# Nanobody design against Desulfovibrio acylphosphatase

Target, an acylphosphatase from Desulfovibrio: MNTGCRCIISGIVQGVGFRYWTRDAARALHLEGWVRNLPDGTVELEAFGPEDSLRALQDLLHEGPPYSRVTKVQCVPCPPPDHSSGNLSMAGSPSSGGSARFIIRA

Starting binder, a 116-residue nanobody (VHH): EVQLQASGGGLVQAGGSLRLSCAASRSLGSFVVMGWYRQAPGKQRELVASILKTGSTEYPDSVKGRFAISRDNAENTVYLQMNSLKPEDTAVYYCNTISLSGEMFWGQGTQVTVSS

Predicted structure:
Amino acid sequence: MNTGCRCIISGIVQGVGFRYWTRDAARALHLEGWVRNLPDGTVELEAFGPEDSLRALQDLLHEGPPYSRVTKVQCVPCPPPDHSSGNLSMAGSPSSGGSARFIIRA
Amino acid sequence: EVQLQASGGGLVQAGGSLRLSCAASRSLGSFVVMGWYRQAPGKQRELVASILKTGSTEYPDSVKGRFAISRDNAENTVYLQMNSLKPEDTAVYYCNTISLSGEMFWGQGTQVTVSS
Repeated sequence: MNTGCRCIISGIVQGVGFRYWTRDAARALHLEGWVRNLPDGTVELEAFGPEDSLRALQDLLHEGPPYSRVTKVQCVPCPPPDHSSGNLSMAGSPSSGGSARFIIRA
Repeated sequence: EVQLQASGGGLVQAGGSLRLSCAASRSLGSFVVMGWYRQAPGKQRELVASILKTGSTEYPDSVKGRFAISRDNAENTVYLQMNSLKPEDTAVYYCNTISLSGEMFWGQGTQVTVSS
């Protein structure tokens, strides 16, 4: 069952490889989405995929990579991308669960 | 410290099968997810199979129905059964794990070559 979440991670989470670690973890969990730094020092992400993969990601986010210090993880459910609406910029590229669907965003 | 030792690669004709093994130096119960990746020359590394601690598995469409990931907790080993191999499956295959503490570990690559 596929669902989605949007998370804000607080702590010592910028400048410690957090975004790259999150991308690699999400890709290993077969999740789509993105991660970025916010100007306030937090990290923001959206992730979509199987429910147990999202739960595993949330658990990992509480740990973070080495040299990070995570003080808070705030996640809310969010709907997955709506493929049927036609409003999304779908390039027509077939994706079979490819790891390139989780990216670091500016 | 986790050591991952991948083995089982080799040369095989198209339509053949191989089984890759990845032996871990730690109990598999200490990992959130274990997976197999591959990288062909000039291409980016891609996930081809994953198994979560819960036992759930995921595959990209390019290998779904042909590849199967499994594990043996008593032997601390993760397997990739590859059937109906095609020349486009030629790559170096790597195993990877993410521990409960968030650390990521990679095994050495094992070459798989599928001749037409």

The site on the target is mostly helical. One stretch supplies W21, D24, A25, A28 and L29, and another supplies D52, S53, A56 and L60, with loop residues H30 and P50 alongside. Numbering is sequential along each chain, with no antibody scheme applied.

In the starting nanobody, CDR1 residues V32 and V33 rest on target L60, A28 and L29. CDR2 covers the area around target D52, while CDR3 lies against target W21, D24, A25 and L60.

All structures and outcomes here come from a prediction model, and real binding may differ. Each trial mutates the parent, meaning the best nanobody up to that point, and is compared with it.

## 1. E58Y

Binder E58, in CDR2, lies against target H30 and P50. With tyrosine here, the nanobody is a better predicted binder, and E58Y enters the parent.

Y58 keeps those contacts and adds a hydrogen bond to target D52. Binder L47 and S50 also engage target A28, by packing and through its backbone respectively. The ring probably suits the histidine and proline, while the hydroxyl offers D52 a donor in place of a like charge.

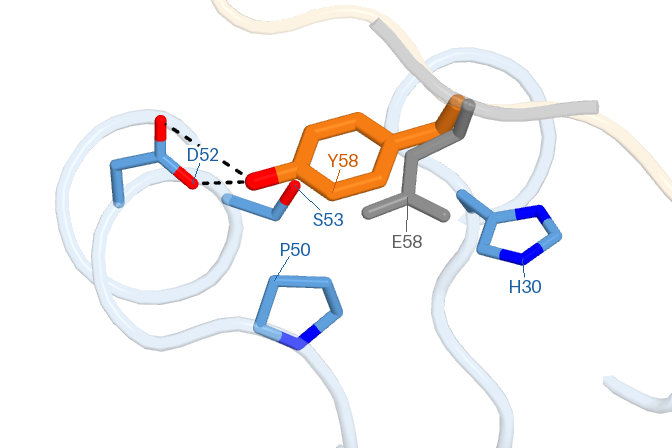
E58Y beside target H30, P50, D52 and S53, with the old side chain gray, the new one orange and target residues blue. These views use one predicted model apiece and draw its polar contacts as dashes; a bond that most other predictions lack is treated as absent in the text.

## 2. S50Q/S56R

Both serines are in CDR2: S50 hydrogen-bonds to the backbone of target A28, and S56 to target D52. The double mutant is a far poorer predicted binder.

The model cannot place it reliably on the target. Longer side chains may crowd these close polar contacts, even though arginine complements aspartate in charge, but neither mutation can be singled out.

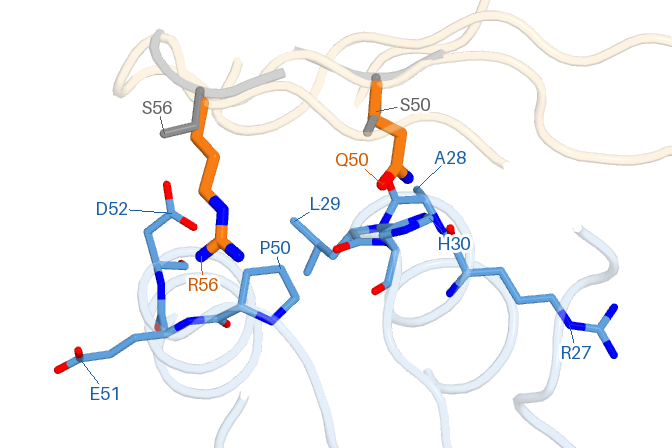
S50Q/S56R laid onto the parent's pose, with target R27, A28, L29, H30, P50, E51 and D52.

## 3. S50P/Y58S

This pair replaces binder S50, bonded to the target A28 backbone, and Y58, which contacts target H30, P50 and D52. The result is a much poorer predicted binder.

No dependable pose emerges. Proline removes a hydroxyl and may distort the strand, and serine lacks tyrosine's ring and reach. Either could be responsible.

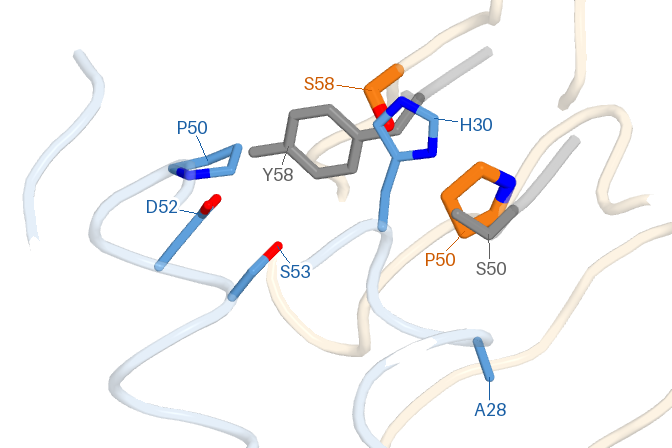
S50P/Y58S with target A28, H30, P50, D52 and S53.

## 4. I98L

In CDR3, I98 sits against target A25 and L60. Its isomer leucine gives a poorer predicted binder.

L98 touches the same residues, but binder L47 and S50 lose target A28, and M104 loses target W21. Moving the side-chain branch seems to shift how the whole nanobody sits, suggesting that shape matters here as well as hydrophobicity.

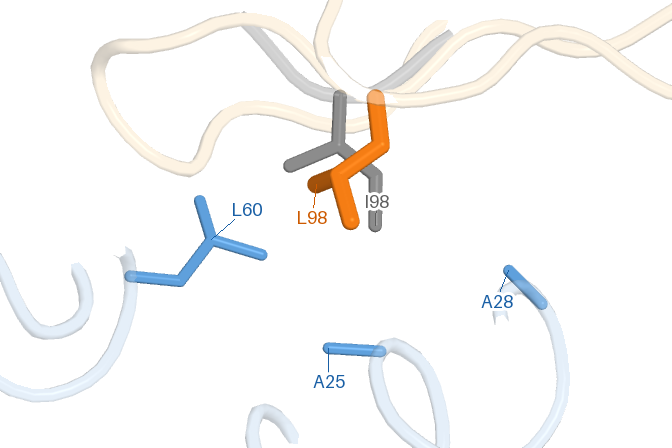
I98L with target A25, A28 and L60.

## 5. Y58T

Binder Y58, which rests on target H30 and P50 and bonds to D52, now changes on its own. The threonine variant is a far poorer predicted binder.

Its position on the target is uncertain. Threonine retains a hydroxyl, but probably holds it too near the backbone to reach D52 and offers little surface in place of the ring.

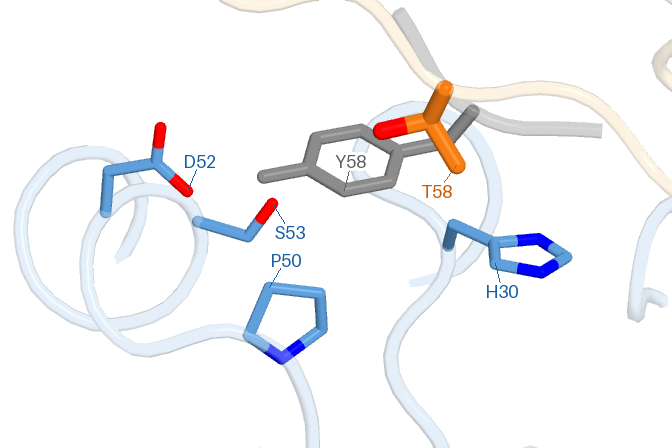
Y58T with target H30, P50, D52 and S53.

## 6. M104F

M104, in CDR3, lies across target W21, D24 and A25. Phenylalanine makes a better predicted binder, so the parent now carries E58Y/M104F.

F104 has the same partners. The gain may come from a broad, rigid ring fitting against the tryptophan and neighbouring helix surface more snugly than flexible methionine does.

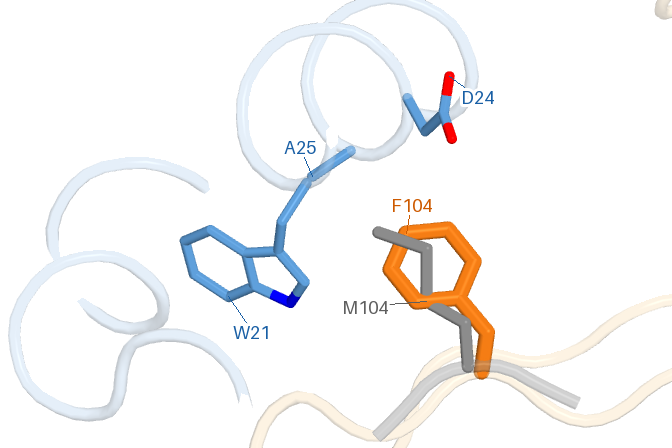
M104F with target W21, D24 and A25.

## 7. G102V

The backbone of CDR3 residue G102 hydrogen-bonds to target W21. With valine in its place, the design is a much poorer predicted binder.

V102 packs against W21, but the hydrogen bond is gone. Glycine probably permits a close approach or a loop conformation that branched valine cannot manage, and the new hydrophobic contact does not compensate.

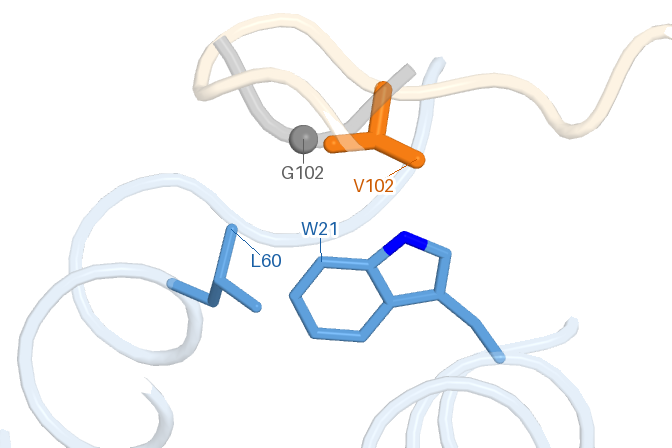
G102V with target W21 and L60.

## 8. Y58D

Aspartate replaces the CDR2 tyrosine that spans target H30, P50 and D52. This variant is a poorer predicted binder.

Of those partners, D58 keeps only H30, which also gains packing from binder L47 and a hydrogen bond from binder S50. Losing the ring and bringing an acid near target D52 plausibly explains the decline. The new H30 contacts may be why aspartate holds a pose where threonine does not, though the parents also differ at position 104.

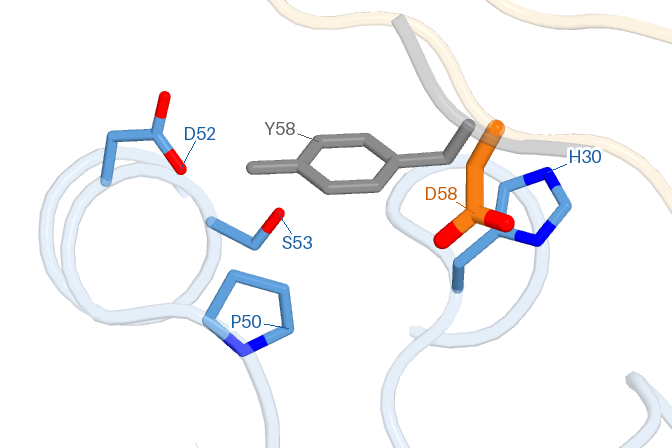
Y58D with target H30, P50, D52 and S53.

## 9. L52Y

Binder L52, in CDR2, nestles against target L29, D52 and S53. Tyrosine turns the nanobody into a far poorer predicted binder.

The model settles on no trustworthy complex. A likely cause is that the space accommodates leucine but not a long, rigid ring.

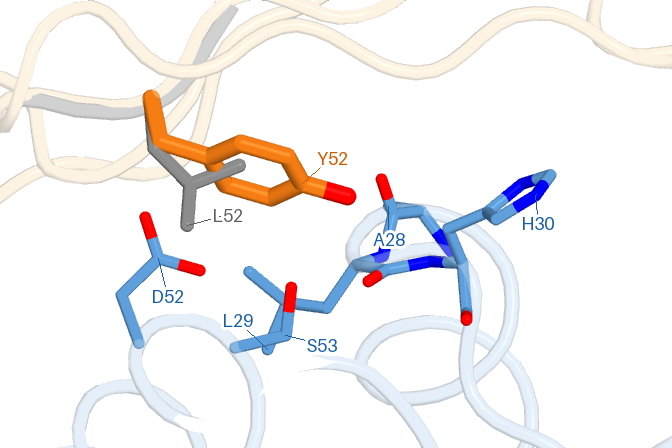
L52Y laid onto the parent's pose, with target A28, L29, H30, D52 and S53.

## 10. I98F

Phenylalanine takes the place of binder I98, which contacts target A25 and L60. The outcome is a much poorer predicted binder.

F98 leaves L60 and lies on target D24, A25 and A28. Meanwhile binder F104 loses A25 and L47 loses A28. The ring appears too large for isoleucine's place and may displace its neighbours.

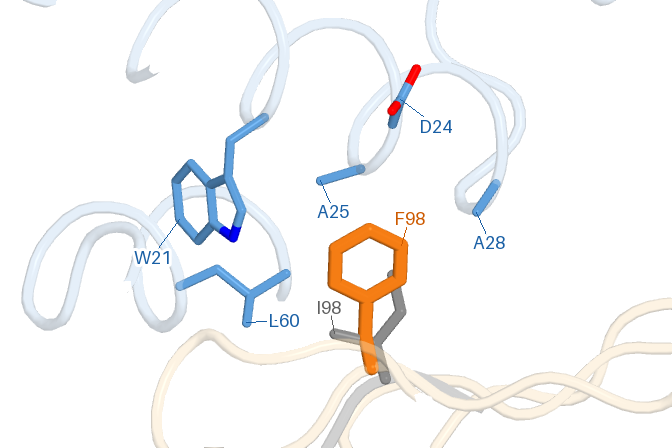
I98F with target W21, D24, A25, A28 and L60.

## 11. L52Y/L100Y

Binder L52 contacts target L29, D52 and S53, whereas L100, in CDR3, only grazes target L60 and E63. With tyrosine at both positions, the design is a far poorer predicted binder.

It has no reliable pose. L52Y does the same by itself, so the trial shows only that L100Y does not rescue it.

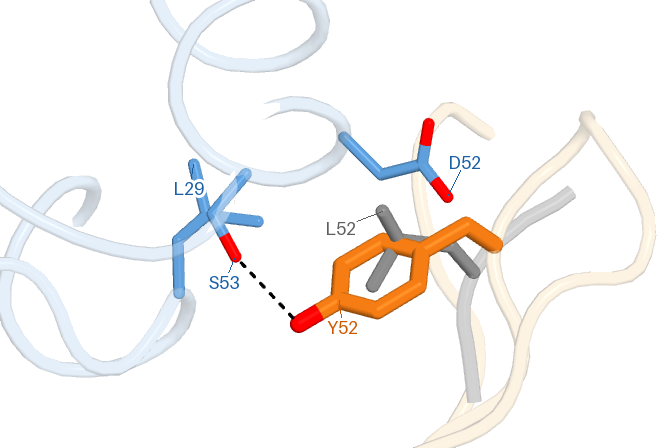
L52Y with target L29, D52 and S53.

## 12. S56G

This mutation strips away the CDR2 side chain of S56, a hydrogen-bond partner of target D52. The variant is about as good a predicted binder as the parent, which stays unchanged.

G56 hardly reaches D52. The serine's bond therefore seems dispensable, perhaps because binder T54 and Y58 also bond to that aspartate in the parent.

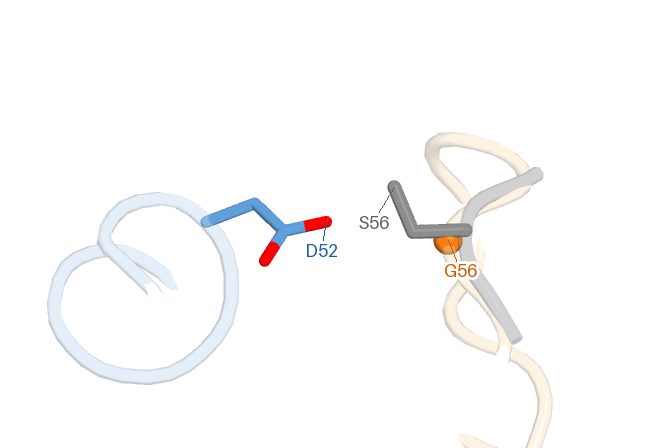
S56G with target D52.

## 13. T54S/S56Y

CDR2 residues T54 and S56 each hydrogen-bond to target D52. Changing them together yields a much poorer predicted binder.

S54 keeps its bond, and Y56 packs on target P50 and D52. Binder Y58 loses its hold on those same residues, and L47 loses target A28. The new ring may be competing with Y58 for space, although a cost from T54S cannot be excluded.

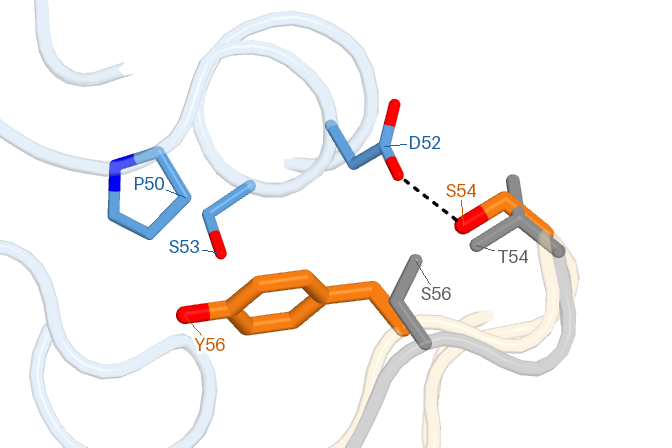
T54S/S56Y with target P50, D52 and S53.

## 14. L52I/Y58D

In the parent, L52 touches target L29, D52 and S53, and Y58 touches target H30, P50 and D52. The double mutant is a far poorer predicted binder.

Binder I52 retains only target D52, and D58 only target H30. Since Y58D alone costs less, L52I probably adds to the damage. Isoleucine branches closer to the backbone and may fall short of L29 and S53.

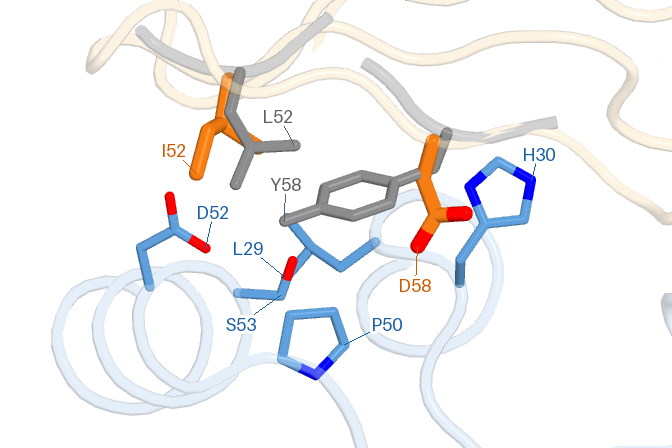
L52I/Y58D with target L29, H30, P50, D52 and S53.

## 15. I98Y

Binder I98, between target A25 and L60, becomes tyrosine. This design is a much poorer predicted binder.

Y98 lies on target D24 and A25, away from L60. Binder F104 loses D24, L47 loses target A28, and Y58 loses its bond to target D52. As with phenylalanine, the ring seems to unseat other parts of the interface.

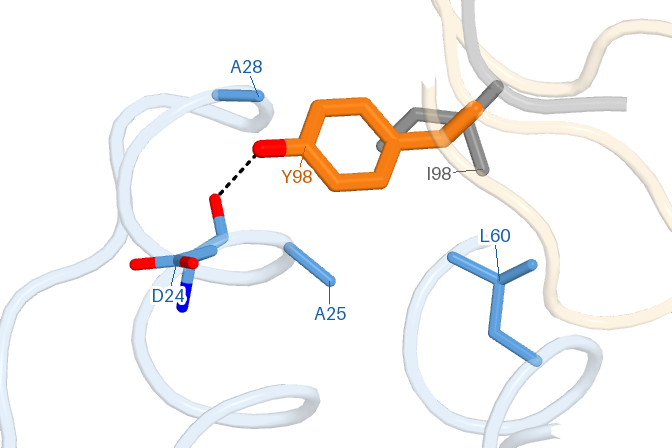
I98Y with target D24, A25, A28 and L60.

## 16. F104E

Glutamate replaces the CDR3 ring that covers target W21, D24 and A25. What results is a far poorer predicted binder.

The model finds no convincing placement. Glutamate removes the nonpolar surface that methionine and phenylalanine both provide, and its charge is likely to be repelled by D24.

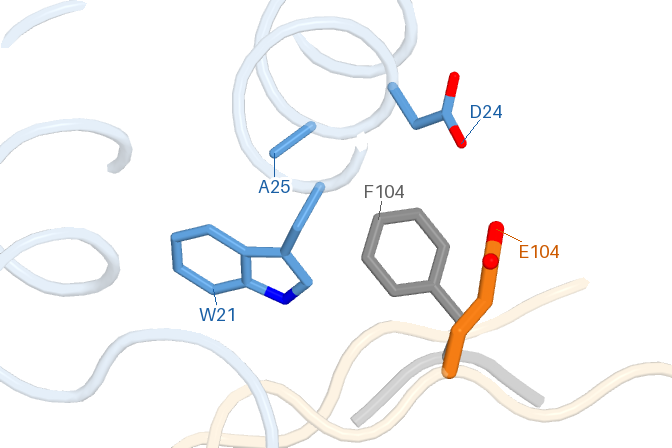
F104E with target W21, D24 and A25.

## 17. V32Q/S101R

V32, in CDR1, rests on target L60, while S101, in CDR3, only brushes target E63 and G64. The pair makes a better predicted binder, and both mutations are kept.

Q32 stays on L60 and extends to target A56. R101 remains in marginal contact with E63 and G64. Glutamine's reach may help, as may a long-range attraction between arginine and E63, but neither mutation is tested alone.

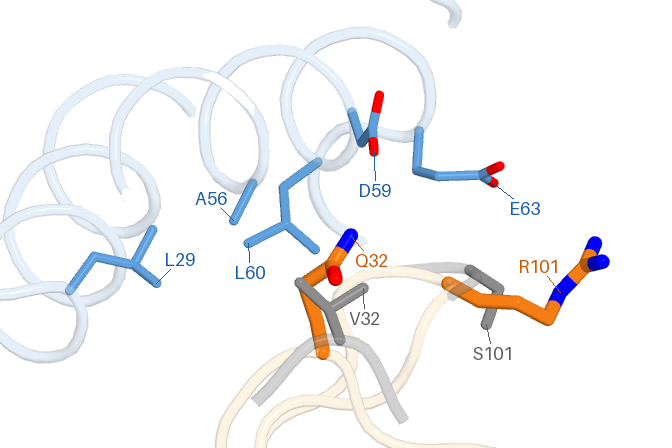
V32Q/S101R with target L29, A56, D59, L60 and E63.

## The resulting design

The best design overall carries V32Q/E58Y/S101R/M104F: EVQLQASGGGLVQAGGSLRLSCAASRSLGSFQVMGWYRQAPGKQRELVASILKTGSTYYPDSVKGRFAISRDNAENTVYLQMNSLKPEDTAVYYCNTISLRGEFFWGQGTQVTVSS

It is a far better predicted binder than the starting nanobody, and the model is confident in its interface. Beyond the CDRs, framework residue L47 packs on target A28, and D61 forms a backbone hydrogen bond with target S96.

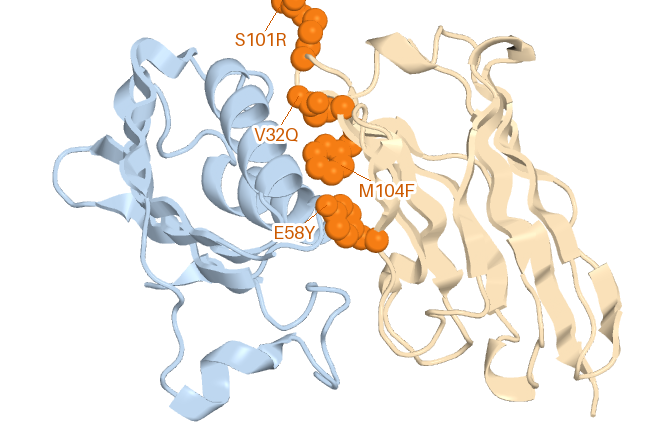
The final complex, with the target pale blue, the binder pale orange and side chains that differ from the start as orange spheres.

## What this target wants from a binder

The predictions favor aromatic rings at two binder positions. Tyrosine at 58 covers target H30 and P50 and bonds to D52, while phenylalanine at 104 covers target W21, D24 and A25. Threonine or aspartate at 58 and glutamate at 104 are best avoided.

Elsewhere they favor a close fit over added bulk. Binder position 98 prefers isoleucine against target A25 and L60, and even leucine is a step down. Position 52 prefers leucine against target L29, D52 and S53. Aromatic replacements fare badly at both. Glycine at 102 preserves the backbone bond to target W21 that valine loses.

Small polar residues at binder 50, 54 and 56 supply hydrogen bonds to the target A28 backbone and D52, although 56 also tolerates glycine. Larger residues at 50 and 56 appear only in poorly performing pairs, so the case against them is less certain. Glutamine at 32 and arginine at 101 are favored together, with their separate contributions unknown.